Q: Which surface does this antibody Fv cover on its target, a protein adenylyltransferase?

Target: MYVIETLRRHGKEIRERFSVRRMGVFGSYARGDQREGSDVDILVEFDKPTFDNFMDLSIYLKDLLGKEVDLVTPNSLSPYIRPMVEKEVVWCG

Starting binder: VH: QVQLVQSGAEVKKPGASVKVSCKASGYTVGGYRIHWVRQAPGQGLEWVGWIKLDSILLFYAQKFRGRVTMTRDTSISTAYMELSRLRSDDTAVYYCARTTSSSVARALAYWGRGTLVTVSS VL: QAVLTQPPSVSGAPGQRVTISCTGSSSNTEAFAIVHWYQQLPGTAPKLLIYGNNKRPSGVPDRFSGSKSGTSASLAITGLQAEDEADYYCQSNDEFLNITVFGGGTQLTVL

A: It covers an acidic patch around target Asp39, Asp41 and Asp70, and hydrophobic patches around Phe26 and Phe51. Numbering runs sequentially along each chain. All structures and binding outcomes here are computed predictions, with no laboratory measurement behind them. Each candidate is built on the reference, the best design so far, and replaces it only by ranking better.

Q: How does leucine in place of light-chain Ile34 alter recognition of the target?

A: Predicted recognition improves, making this the reference. In CDR-L1, isoleucine only grazes target Met55, whereas leucine rests against Phe51. Its different branching probably fits that aromatic ring better.

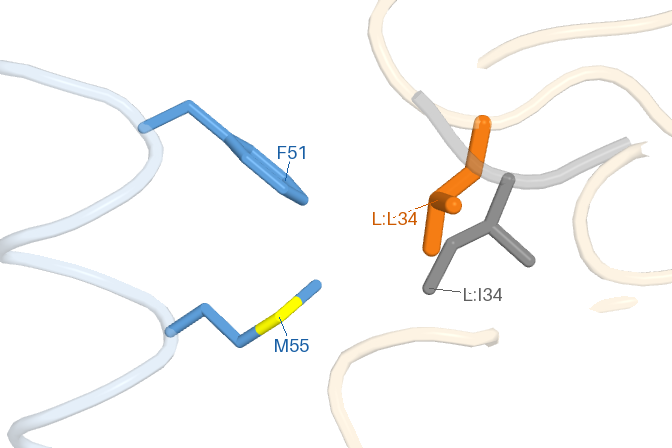
Leucine (orange) in place of light-chain Ile34 (gray), with target Phe51 and Met55 (blue). Throughout, dashed lines are the polar contacts of just the one model drawn; only those that persist from model to model count as bonds in the text.

Q: With leucine in place of heavy-chain Thr99, how does the binder compare?

A: It is predicted to bind better, and the edit stays. Neither residue makes steady target contact, but farther along CDR-H3, the backbones of heavy-chain Ser102 and Ser103 gain hydrogen bonds to target Glu68 and Ser58, while Ser102 loses one to target Val69. Leucine may act by reshaping the loop.

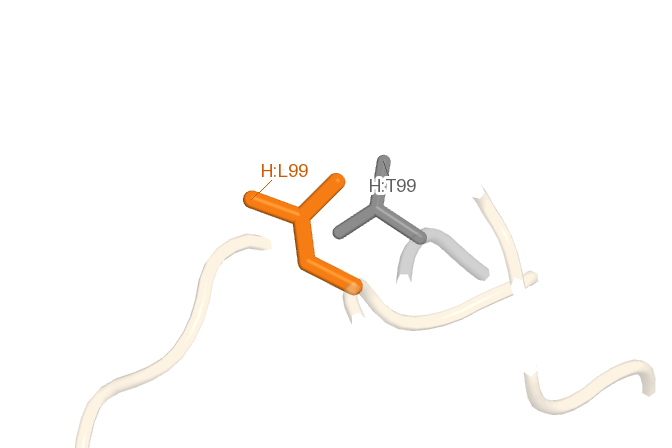
Leucine in place of heavy-chain Thr99, with no target residue nearby.

Q: If I put arginine in place of heavy-chain Leu57, does binding go down?

A: Yes, predicted binding drops sharply. Arginine keeps this CDR-H2 position's contact with target Phe26, adds Ile81, and forms salt bridges with Asp41 and Asp70. However, heavy-chain Ile56 and light-chain Phe96 lose some packing. Fitting a long, charged side chain into hydrophobic surroundings may cost more than the bridges return.

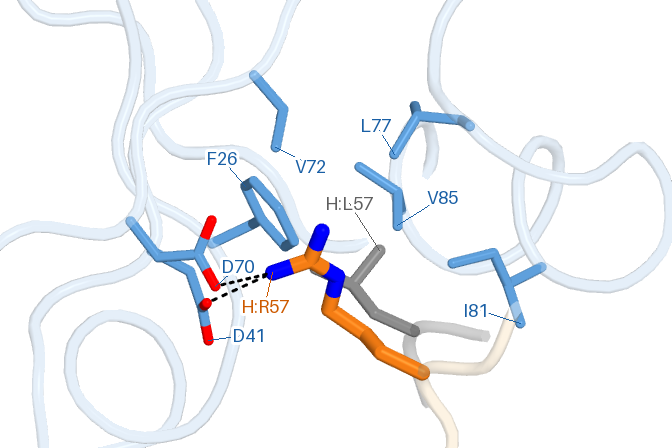
Arginine in place of heavy-chain Leu57, with target Phe26, Asp41, Asp70 and Ile81.

Q: What is expected from valine in place of both heavy-chain Leu57 and light-chain Glu95?

A: Binding is likely comparable, so the reference stands. The valines preserve the respective contacts with target Phe26 and Phe54, suggesting that a small hydrophobic side chain can serve at both sites.

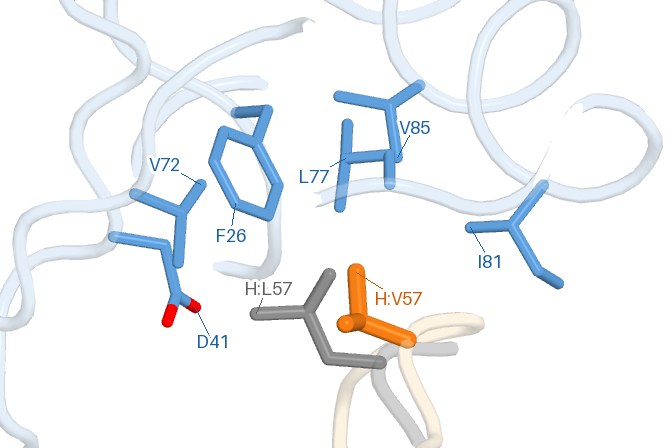
Valine in place of heavy-chain Leu57, with target Phe26, Leu77 and Ile81.

Q: How do serine in place of heavy-chain Ile56 and asparagine in place of light-chain Phe96 alter recognition?

A: Predicted recognition worsens. Isoleucine touches target Ile81, Met84 and Val85, while serine keeps only Met84. In CDR-L3, phenylalanine nestles among target Phe46, Pro49, Thr50, Phe51, Phe54 and Thr73, while asparagine offers only backbone hydrogen bonds. Lost hydrophobic packing is the likely cause, though either edit could be responsible.

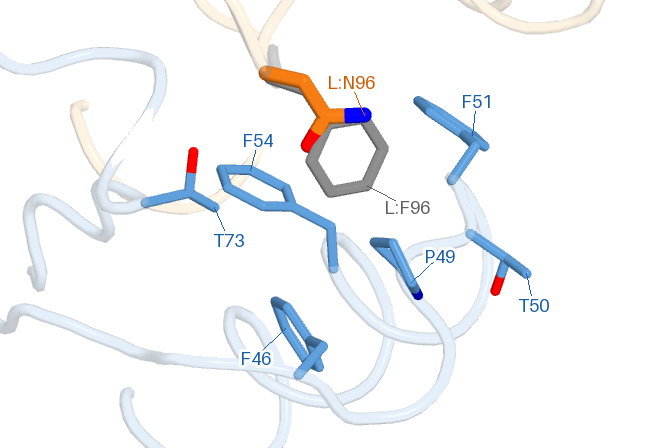
Asparagine in place of light-chain Phe96, with target Phe46, Phe51, Phe54 and Thr73.

Q: How does leucine in place of heavy-chain Thr100 compare with the reference?

A: It is predicted to bind better and is carried forward. This CDR-H3 position has no lasting target contact before or after, so the contacts do not explain the gain.

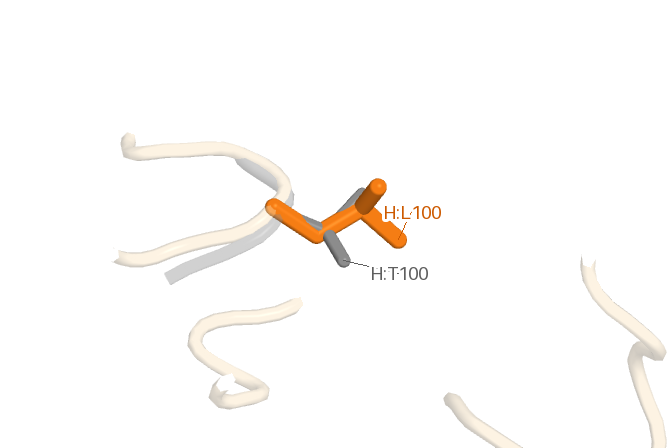
Leucine in place of heavy-chain Thr100, with no target residue nearby.

Q: Does binding fall with leucine in place of heavy-chain Lys52?

A: Yes, it is predicted to fall steeply. This CDR-H2 lysine forms salt bridges with target Asp39, Asp41 and Asp70. Leucine hardly reaches the cluster and probably leaves its negative charge poorly compensated.

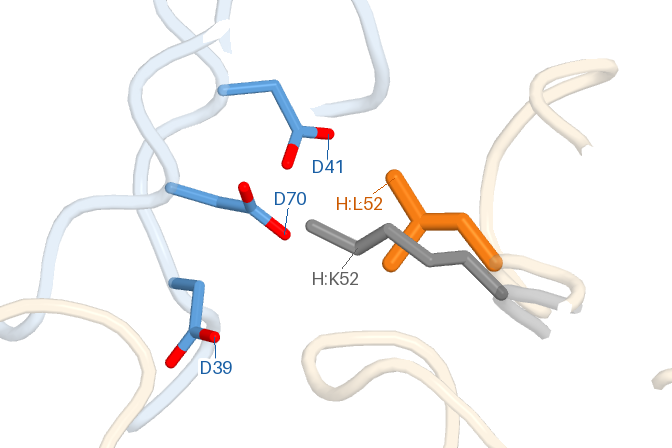
Leucine in place of heavy-chain Lys52, with target Asp39, Asp41 and Asp70.

Q: What is expected from lysine in place of heavy-chain Tyr32, plus isoleucine in place of heavy-chain Leu58?

A: Binding is likely improved, and both edits join the reference. In CDR-H1, tyrosine lies against target Glu68, whereas lysine hydrogen-bonds to the Glu36 backbone and touches Gly37 and Ser38. Either residue at heavy-chain position 58 only brushes target Ile81. Lysine plausibly suits the acidic loop, but neither edit is assessed alone.

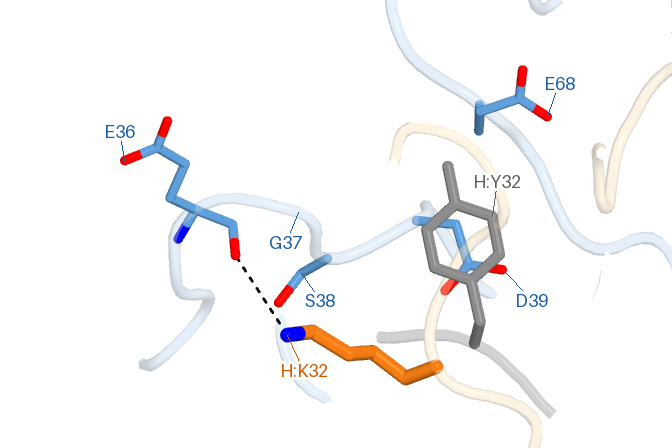
Lysine in place of heavy-chain Tyr32, with target Glu36, Gly37, Ser38 and Glu68.

Q: How does histidine in place of heavy-chain Gly30 affect recognition?

A: Predicted recognition is essentially unchanged. Glycine makes little contact, while histidine packs against and hydrogen-bonds to target Arg35. Meanwhile, heavy-chain Lys32 trades its contacts along target Glu36 to Ser38 for a salt bridge with Asp39, so gains and losses may cancel.

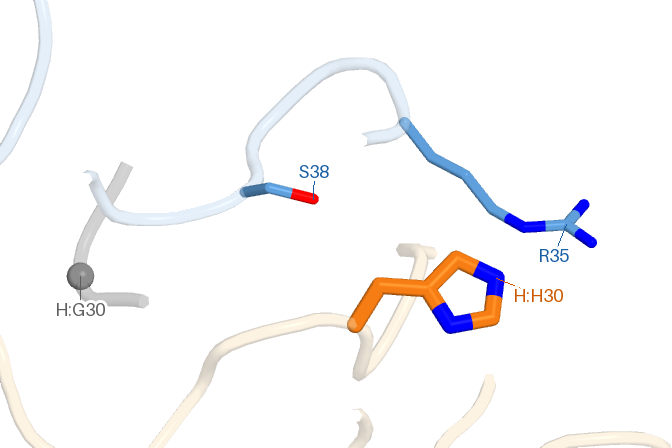
Histidine in place of heavy-chain Gly30, with target Arg35 and Ser38 and the old binder overlaid on the new pose.

Q: How does glutamine in place of heavy-chain Thr28 compare?

A: It is predicted to bind comparably. The longer glutamine settles against target Gly37, which threonine only skims, but heavy-chain Tyr27 loses its contact with target Glu36, perhaps offsetting that.

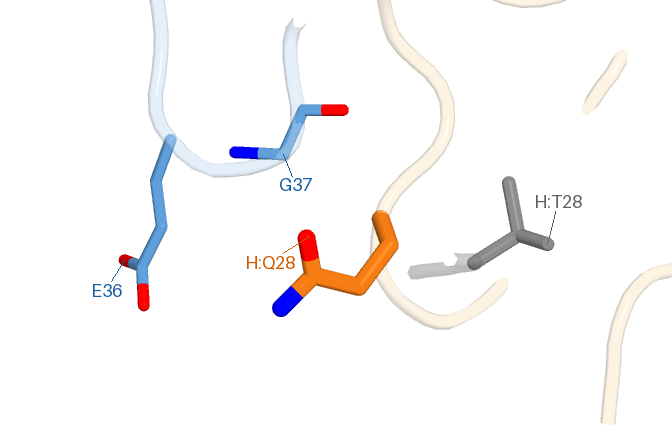
Glutamine in place of heavy-chain Thr28, with target Glu36 and Gly37.

Q: If I put phenylalanine in place of heavy-chain Tyr27, does binding drop?

A: No, predicted binding holds steady. Without the hydroxyl, the ring no longer rests on target Glu36, which suggests that this contact contributes little.

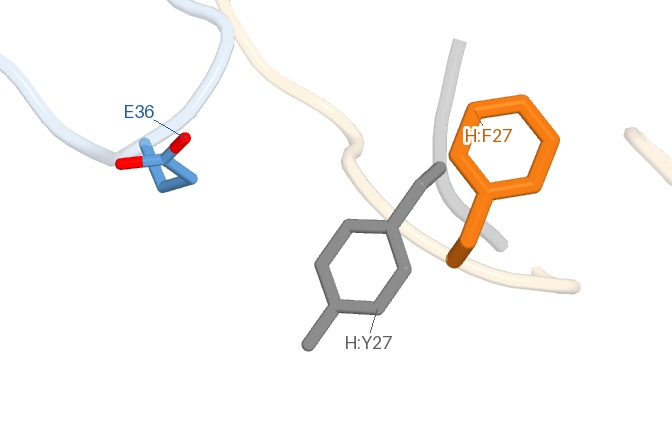
Phenylalanine in place of heavy-chain Tyr27, with target Glu36.

Q: What should I expect from asparagine in place of heavy-chain Val29?

A: Binding is likely comparable. Asparagine reaches target Glu68 where valine has no stable contact, but heavy-chain Asp54 loses a hydrogen bond to target Ser28. The edit seems mainly to redistribute contacts.

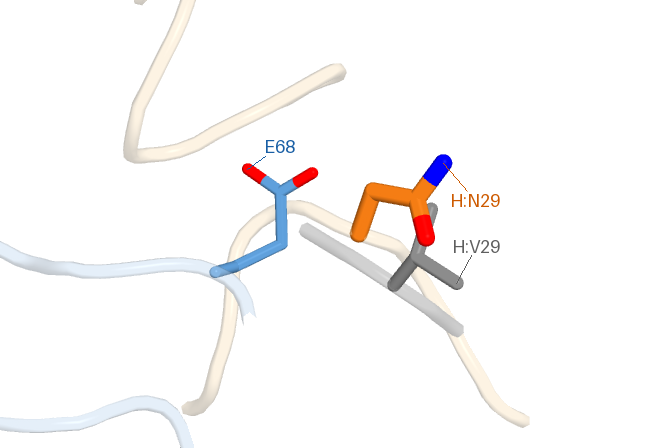
Asparagine in place of heavy-chain Val29, with target Glu68.

Q: How does glycine in place of light-chain Asn98 alter recognition?

A: Modelled recognition stays about the same. Asparagine hydrogen-bonds to target Ser76, which glycine scarcely touches, so that bond appears dispensable.

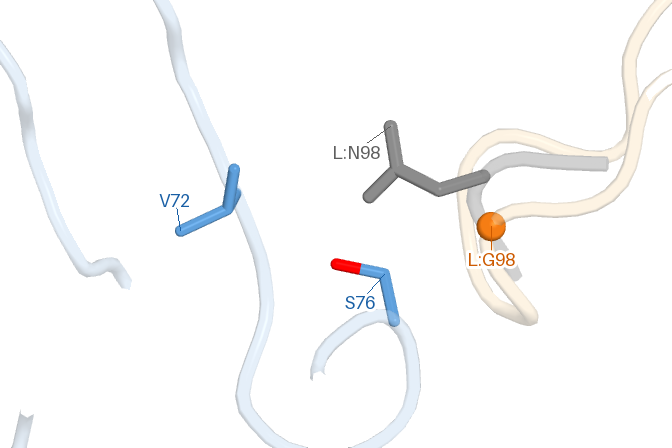
Glycine in place of light-chain Asn98, with target Val72 and Ser76.

Q: With histidine in place of heavy-chain Phe59 and lysine in place of heavy-chain Ser103, how does the binder compare?

A: It is predicted to bind far worse. Histidine exchanges packing against target Ser76 and Leu77 for a hydrogen bond to the Ser76 backbone. Serine hydrogen-bonds with target Ser58, Glu68 and Val69 and sits against Lys62, whereas lysine merely grazes Glu68. Its bulk and charge may be unwelcome there, though the two edits' effects cannot be separated.

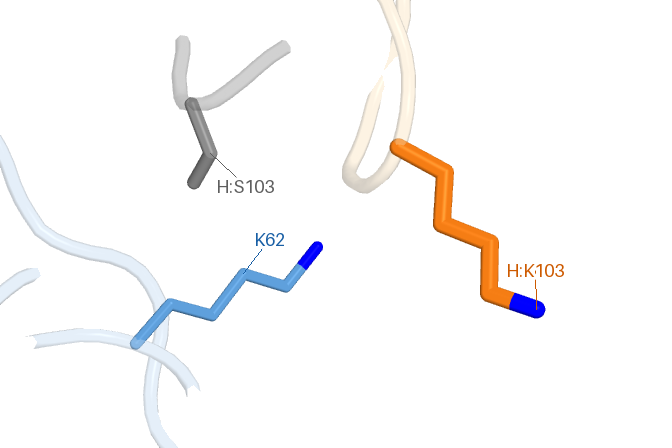
Lysine in place of heavy-chain Ser103, with target Lys62 and the old binder overlaid on the new pose.

Q: Does binding go down with threonine in place of light-chain Leu97?

A: No, it is predicted to hold level. Both residues only brush target Ser76, so this position probably contributes little directly.

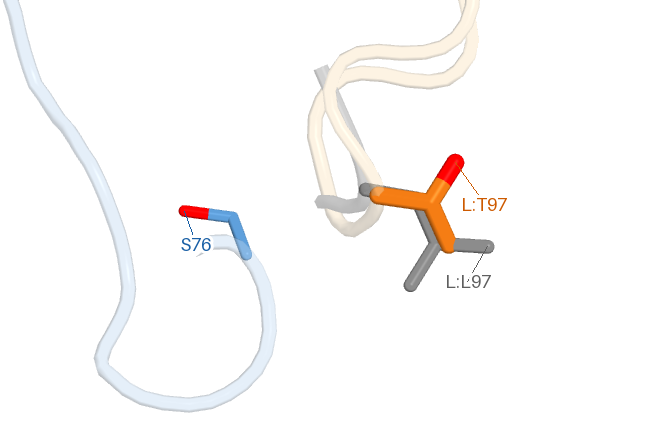
Threonine in place of light-chain Leu97, with target Ser76.

Q: What is the expected outcome of phenylalanine in place of heavy-chain Asp54?

A: Binding is likely comparable. Aspartate hydrogen-bonds with target Ser28, Arg31 and Ser38, but sits near the like charges of Asp39 and Asp41. Phenylalanine instead leans on target Arg35. Relief from repulsion may balance the lost bonds.

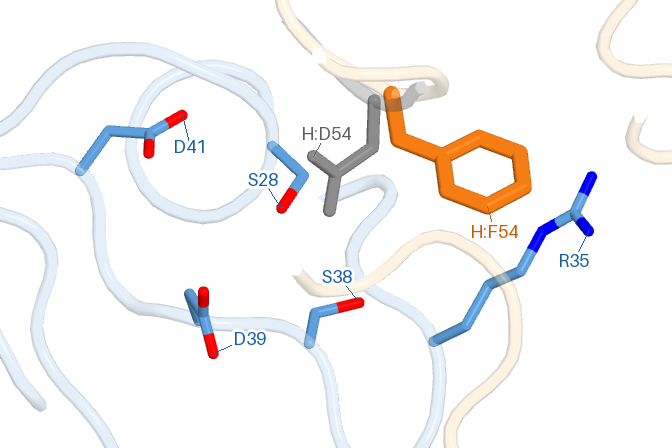
Phenylalanine in place of heavy-chain Asp54, with target Ser28, Arg35, Ser38, Asp39 and Asp41.

Q: How does tyrosine in place of light-chain Glu95 change recognition?

A: Predicted recognition is much the same. Glutamate contacts target Phe54, and tyrosine extends over Phe51 and Met55 too. The contacts do not clearly explain why this broader packing brings no gain.

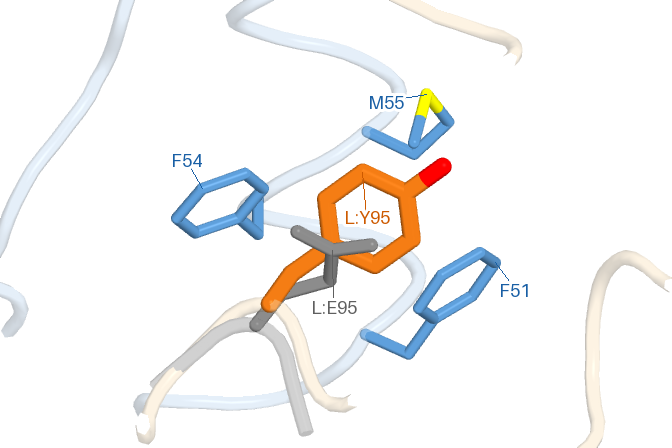
Tyrosine in place of light-chain Glu95, with target Phe51, Phe54 and Met55.

Q: Which candidate ranks best overall?

A: The one carrying light-chain Leu34 with heavy-chain Lys32, Ile58, Leu99 and Leu100. It is predicted to bind far better than the start, with a confidently modelled interface.

Its sequence: VH: QVQLVQSGAEVKKPGASVKVSCKASGYTVGGKRIHWVRQAPGQGLEWVGWIKLDSILIFYAQKFRGRVTMTRDTSISTAYMELSRLRSDDTAVYYCARLLSSSVARALAYWGRGTLVTVSS VL: QAVLTQPPSVSGAPGQRVTISCTGSSSNTEAFALVHWYQQLPGTAPKLLIYGNNKRPSGVPDRFSGSKSGTSASLAITGLQAEDEADYYCQSNDEFLNITVFGGGTQLTVL

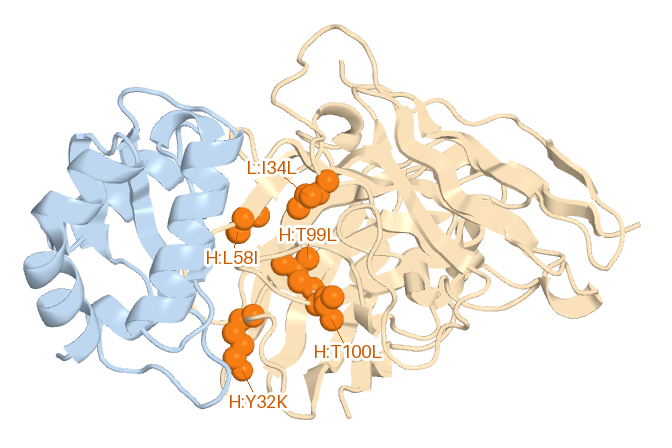
The final complex, with the target pale blue, the binder pale orange and side chains that differ from the start as orange spheres.

Q: What does this target want from a binder?

A: The predictions favor positive charge facing the target's aspartates, from heavy-chain Lys52 alongside Arg33 and Arg106. They favor hydrophobic side chains at heavy-chain positions 56 and 57, against target Met84 and Phe26, and light-chain Leu34 and aromatic Phe96 around target Phe51. In CDR-H3, they favor leucines at heavy-chain positions 99 and 100, with small Ser103 bonding to the target strand at Val69. Heavy-chain Lys32 and Ile58 are favored as a pair.

They argue against leucine at heavy-chain position 52 or arginine at 57, against making heavy-chain Ile56 and light-chain Phe96 polar together, and against combining heavy-chain His59 with Lys103. Extra contacts alone do not reliably raise predicted binding, so preserving the charge pairing and hydrophobic fit comes first.